The binder covers a patch of β-strands and neighbouring loops on an NlpE-like protein from Flavobacteriaceae. It is a largely acidic surface, interrupted by a tyrosine, an arginine and several threonines and isoleucines.

Target sequence: MKSKNIIQIVMVAFFMLTLSSFKNIQNAKTITAVFDGAEDYGYNFIFTNDDEDERTITFQNINNDVLKSFDLNSDALIGTKMKVTYTTEILVEEDEDGFEIETEASTITKLEKVK

Starting binder, a helical miniprotein of 94 residues: SEEEQEEVRRFLRRVLPVIRRIVAIVEIVVELFGDDNPDLVIRVIRIALIIVRELIREAIARSRQNIQQNEDIQDMLDEHHRLKEMLRRLERAQ

The binder's second helix lies against target Glu39, Asp40 and Tyr41, its third runs past Thr56, Arg55 and Asp36, and the loop between them reaches Thr58 and Glu104. All structures and binding effects here come from computation, not measurement. Each mutant is compared with the parent, the best design up to that point.

Engagement of the target by the p.Arg64His mutant is predicted to stay about the same. The loop arginine only grazes target Glu94, Ile101 and Thr103, and histidine grazes just Thr103, so there seems little to lose. The parent stands.

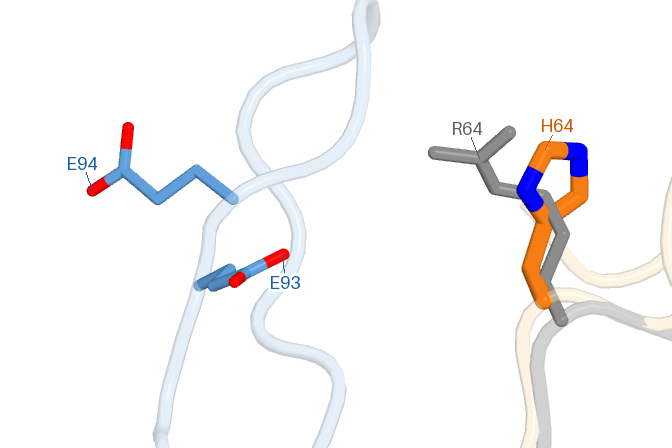
The p.Arg64His site with target Glu93 and Glu94; close-ups show the old side chain in gray, the new in orange and target residues in blue. These views use one predicted model apiece and draw its polar contacts as dashes; the text goes by what most predictions agree on, which may be fewer bonds.

Computed affinity following p.Leu77Ile turns out lower. Either side chain rests on target Tyr41 and Thr56 from the third helix. Elsewhere, binder His80 gains contacts while Arg53 and His81 lose some packing. Isoleucine branches closer to the backbone and may seat the helix differently, so leucine stays.

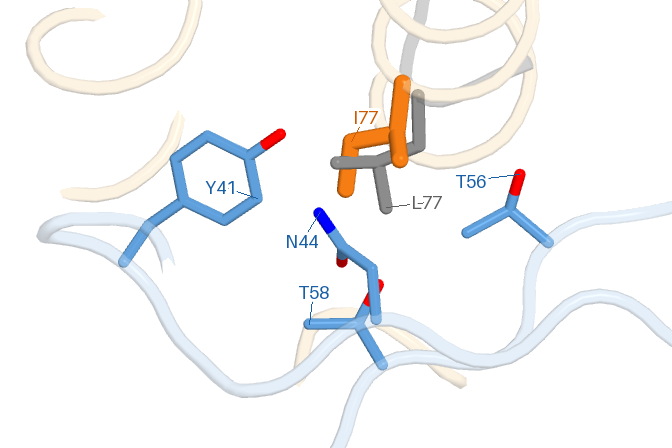
The p.Leu77Ile site with target Tyr41, Asn44, Thr56 and Thr58.

In the model, p.Gln68Asn renders the binder far stickier toward the target. Both amides pack against target Ile57 and hydrogen-bond to the Thr58 backbone, so the contacts do not explain the gain. Perhaps the shorter side chain makes that bond with less flexibility to surrender. This mutant becomes the parent.

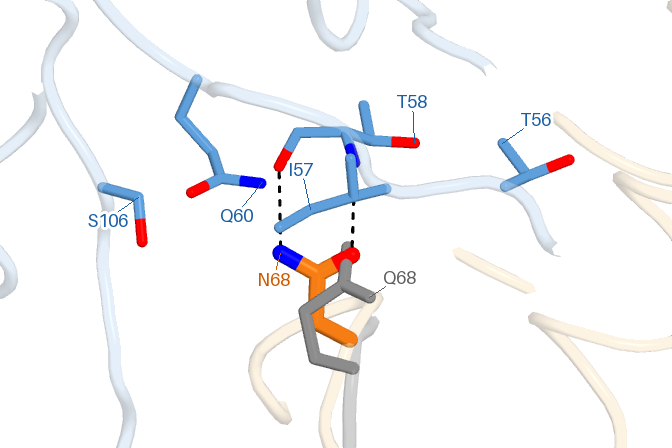
The p.Gln68Asn site with target Ile57, Thr58 and Gln60.

Following p.Arg64His, p.Asn66Gly and p.Lys84Ile, predicted binding is sharply reduced. His64 now packs on target Ile101, but glycine forfeits Asn66's hydrogen bond to the Glu104 backbone. Isoleucine cannot replace Lys84's salt bridge and backbone hydrogen bond to target Asp36, and binder Arg88 loses its bridge there too. Since histidine alone was neutral earlier, I suspect the other mutations. None is kept.

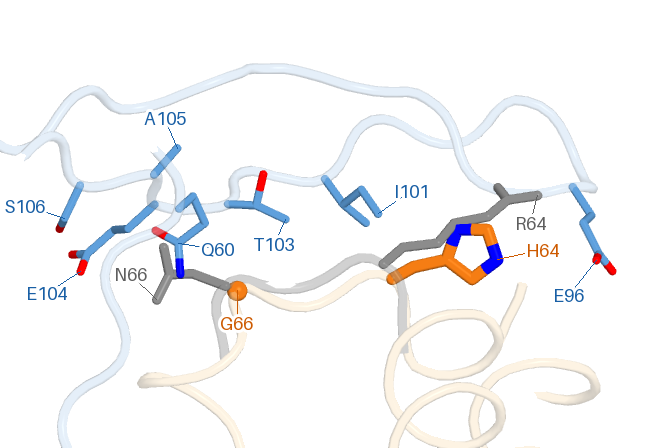
The p.Asn66Gly and p.Arg64His sites with target Ile101, Thr103 and Glu104.

After p.Asn66Ser, p.Asn68Arg and p.Arg88Val, the modelled affinity is lower. Ser66 still packs on target Glu104 but misses its backbone. Arg68 abandons target Ile57 and Thr58 for a salt bridge with Glu104 and a hydrogen bond to Ser106, while Val88 gives up the arginine's hold on Asp36 and Ile78. The new charge pair apparently cannot cover these losses, and the parent remains.

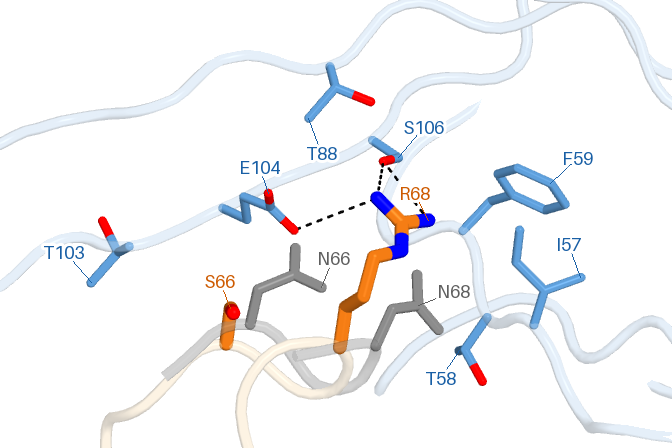
The p.Asn68Arg and p.Asn66Ser sites with target Ile57, Thr58, Glu104 and Ser106.

The predicted interaction between the target and the mutant carrying p.Ile56Leu, p.Gln69His and p.Arg88Leu suffers. Leu56 still packs on target Tyr41, and His69 keeps the hydrogen bond to Glu104, though not the packing. Leu88, like valine before it, lets go of Asp36 and Ile78. That makes the missing arginine a plausible cause, although it is never changed alone. The set is dropped.

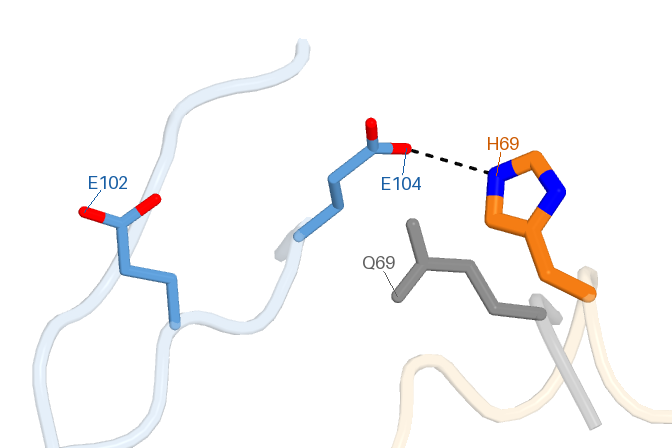
The p.Gln69His site with target Glu102 and Glu104.

With p.Arg9Glu, p.Gln65Gly and p.Gln69Ser, computed engagement of the target intensifies. Position 9 has no lasting contact either way. Gln65 merely brushed target Thr103, whereas Gly65 hydrogen-bonds through its backbone to Gln60. Ser69 surrenders the bond to Glu104, yet binder Asn66 gains one to the Glu102 backbone, and Ile67 and Asn68 add packing on target Gln60 and Thr58 respectively. Smaller residues may let the loop settle against the strands. All three pass into the new parent.

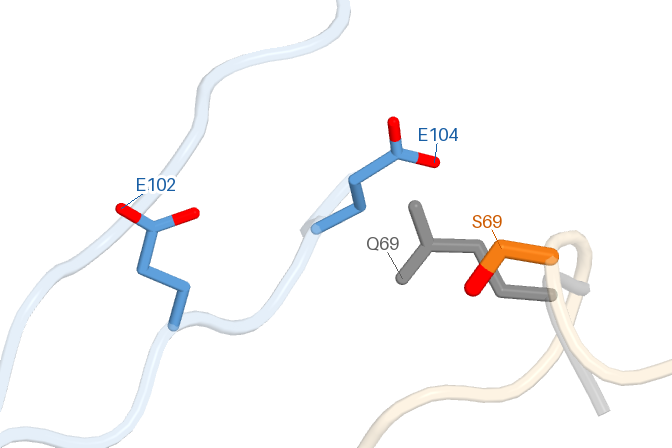
The p.Gln69Ser site with target Glu102 and Glu104.

Predicted affinity following p.Arg46Glu, p.Ser63Asn and p.Gln74Val turns out higher. Binder positions 46 and 63 make no steady contact before or after, and Val74 actually loses glutamine's hydrogen bond to the target's Thr56 backbone. Some loop packing also goes, as does a repulsion between binder Glu4 and target Asp95. The contacts offer no clear explanation, but this mutant is now the parent.

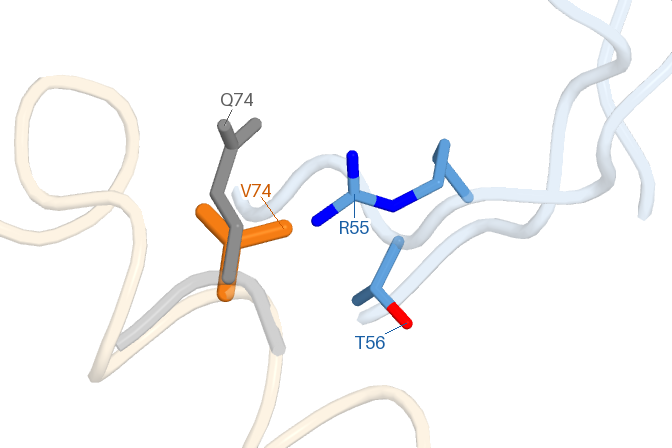
The p.Gln74Val site with target Arg55 and Thr56.

Together, p.Ile67Ala, p.Asp75Ala and p.His81Gln leave the modelled binder far less sticky. In the parent, Ile67 packs on target Thr58 and Gln60, Asp75 pairs with Arg55, and His81 hydrogen-bonds to Asp36 while packing on it and Ile46. The mutant has no reliable placement on the target, so its contacts cannot be read. Disturbing several anchors at once is probably too much, and it is discarded.

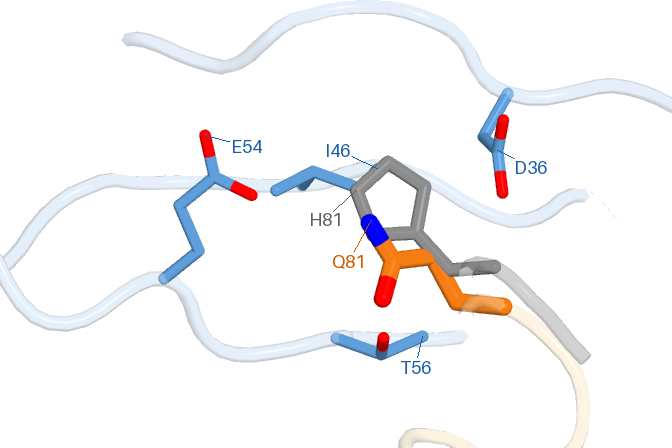
The p.His81Gln site with target Asp36, Ile46, Glu54 and Thr56.

Following p.Val44Ile, p.His80Leu and p.Glu85Lys, predicted binding is essentially unaltered. Binder position 44 stays off the interface, Leu80 packs on target Glu39 where histidine only skimmed it, and Lys85 exchanges repulsion from Asp36 for a salt bridge with Glu54. These apparent gains may be offset as binder Glu4 approaches target Asp95 and Asp97, and Arg57 loses packing on Asp40. The parent is retained.

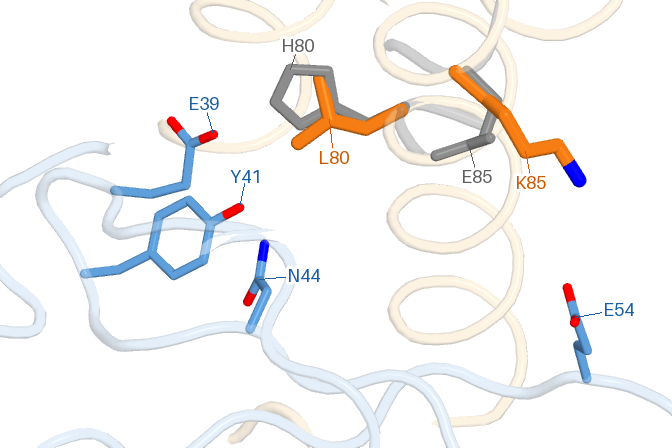
The p.His80Leu and p.Glu85Lys sites with target Glu39, Tyr41 and Glu54.

After p.Ile67Val, p.Glu71Gln and p.Leu77Arg, the computed affinity is much lower. Valine keeps target Thr58 but loses the Gln60 packing and the backbone bond to Glu104. Neutral Gln71 forfeits a salt bridge with Arg55. Arg77 still lies on Tyr41 and Thr56 and adds a hydrogen bond to Thr58, but putting a charge in this snug site may be costly. None carries forward.

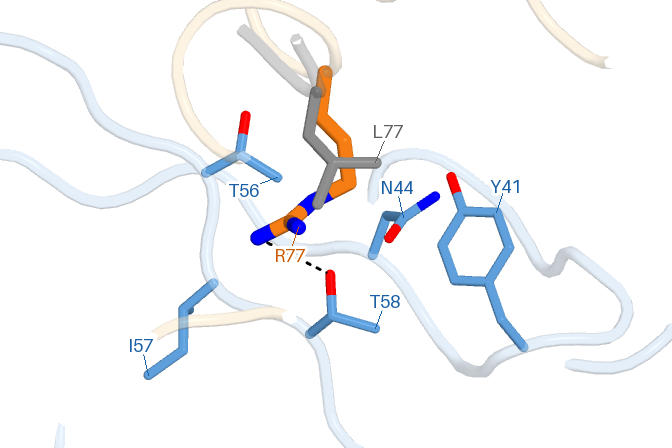
The p.Leu77Arg site with target Tyr41, Thr56 and Thr58.

With p.Asn66Pro, p.Asn68Ala and p.Asp78Leu, the predicted interaction suffers badly, and no dependable binding arrangement emerges. The parent's asparagines hydrogen-bond to the target backbone at Glu102, Glu104 and Thr58, while its Asp78 pairs with Arg55 and bonds to both backbone and side chain of Thr56. None of the replacement side chains can hydrogen-bond, which likely matters, and proline also constrains the loop. The parent stands.

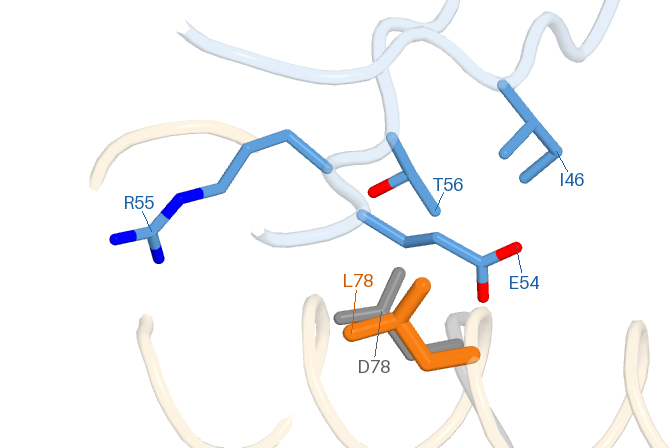
The p.Asp78Leu site with target Ile46, Glu54, Arg55 and Thr56.

Modelled engagement by the p.Arg64Asn mutant persists roughly unchanged. Asparagine packs on target Ile101 as arginine does in this parent. As with histidine, the positive charge appears dispensable here, but nothing is gained and Arg64 stays.

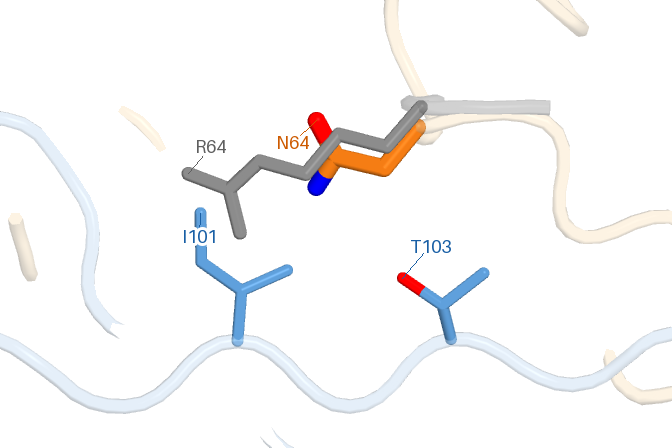
The p.Arg64Asn site with target Ile101 and Thr103.

Predicted affinity following p.Arg53Lys, p.Ile60Trp and p.Asp78Trp turns out far lower. Lys53 preserves the salt bridge with target Glu39, and Trp60 still packs on Tyr41. Trp78 lies against Ile46, Glu54 and Thr56 but loses aspartate's polar bonds to Arg55 and Thr56. Binder Asp75 also releases Arg55, and the loop leaves target Gln60. Bulk seems a poor substitute for that polar network, and the set is dropped.

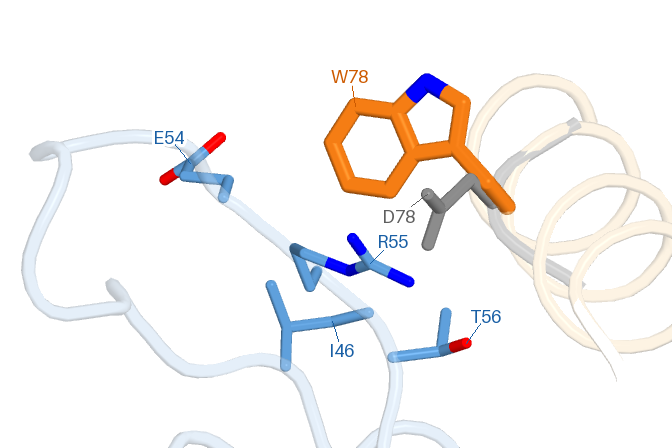
The p.Asp78Trp site with target Ile46, Glu54, Arg55 and Thr56.

Combining p.Ile67Leu, p.Asn68Gln and p.Glu71Ala makes the binder less sticky in the model. Leu67 keeps its packing on target Thr58 and Gln60, but positions 67 and 68 both lose their backbone bonds to Glu104. The restored Gln68 packs on Ile57 without bonding to Thr58, and Ala71 cannot pair with Arg55. This agrees with the earlier preference for asparagine, without isolating it. The parent remains.

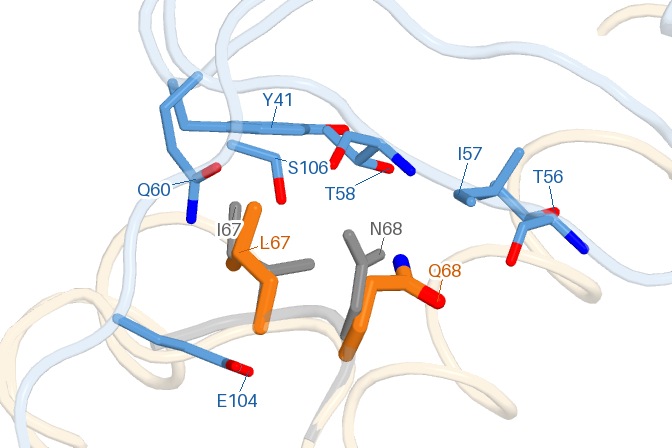
The p.Asn68Gln and p.Ile67Leu sites with target Ile57, Thr58, Gln60 and Glu104.

Following p.Ile60Tyr, p.Asn66Arg and p.Asn68Trp, computed binding is greatly reduced. Tyr60 maintains packing on target Tyr41, but Arg66 only grazes Ile101, Glu102 and Thr103, and Trp68 finds no stable partner. Binder Ile67 gains a backbone bond to Glu102 while slipping off Thr58 and Gln60. The larger side chains probably displace the loop, and they are not kept.

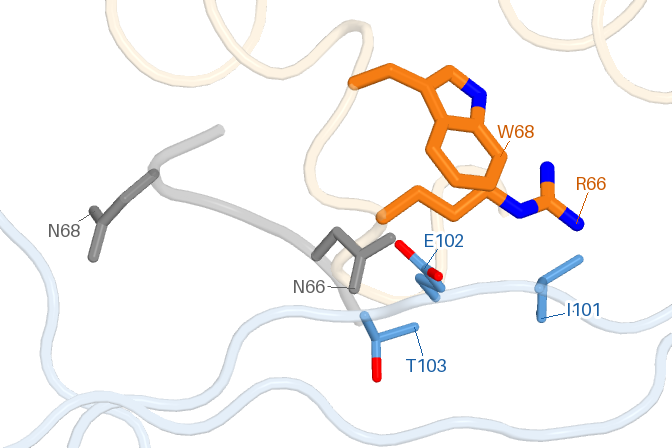
The p.Asn68Trp and p.Asn66Arg sites, with the old binder overlaid on the new pose, beside target Ile101, Glu102 and Thr103.

The best design overall carries p.Arg9Glu, p.Arg46Glu, p.Ser63Asn, p.Gln65Gly, p.Gln68Asn, p.Gln69Ser and p.Gln74Val. It is predicted to bind far better than the starting binder, with a confidently modelled interface.

Final binder: SEEEQEEVERFLRRVLPVIRRIVAIVEIVVELFGDDNPDLVIRVIEIALIIVRELIREAIARNRGNINSNEDIVDMLDEHHRLKEMLRRLERAQ

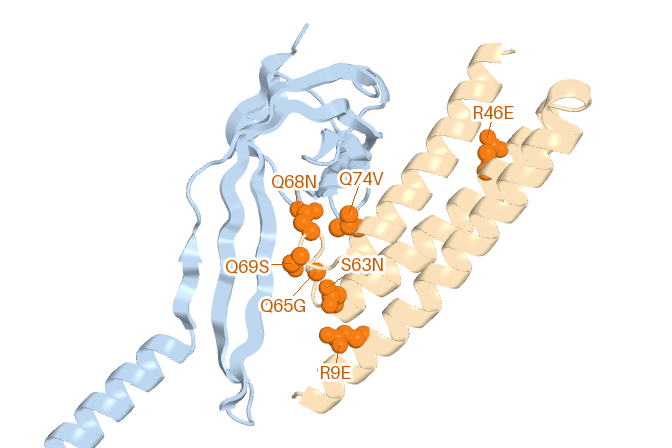
The final complex, with the target in pale blue, the binder in pale orange and side chains that differ from the start as orange spheres.

For this target, the predictions favor a loop of compact residues that hydrogen-bond to exposed strand backbone. Binder Asn68 at target Thr58 is the only gain traced to a single mutation. Around it, Gly65 reaches target Gln60, Asn66 holds Glu102 and Glu104, and Ile67 packs on Thr58 and Gln60.

On the helices, they favor aliphatic side chains at binder positions 56, 60 and 77 against target Tyr41, with leucine preferred to isoleucine at 77. Charges should match locally: binder Glu71, Asp75 and Asp78 around target Arg55; Lys84 and Arg88, helped by His81, at Asp36; and Arg53 and Arg57 at Glu39 and Asp40. Position 64 tolerates substitution.

The changes to avoid, inferred mostly from combined mutations, are bulky residues at binder positions 66 and 68, aromatics at 60, and hydrophobic replacements for the side chains that pair with target Arg55 and Asp36. A new salt bridge or extra packing does not by itself promise better predicted binding.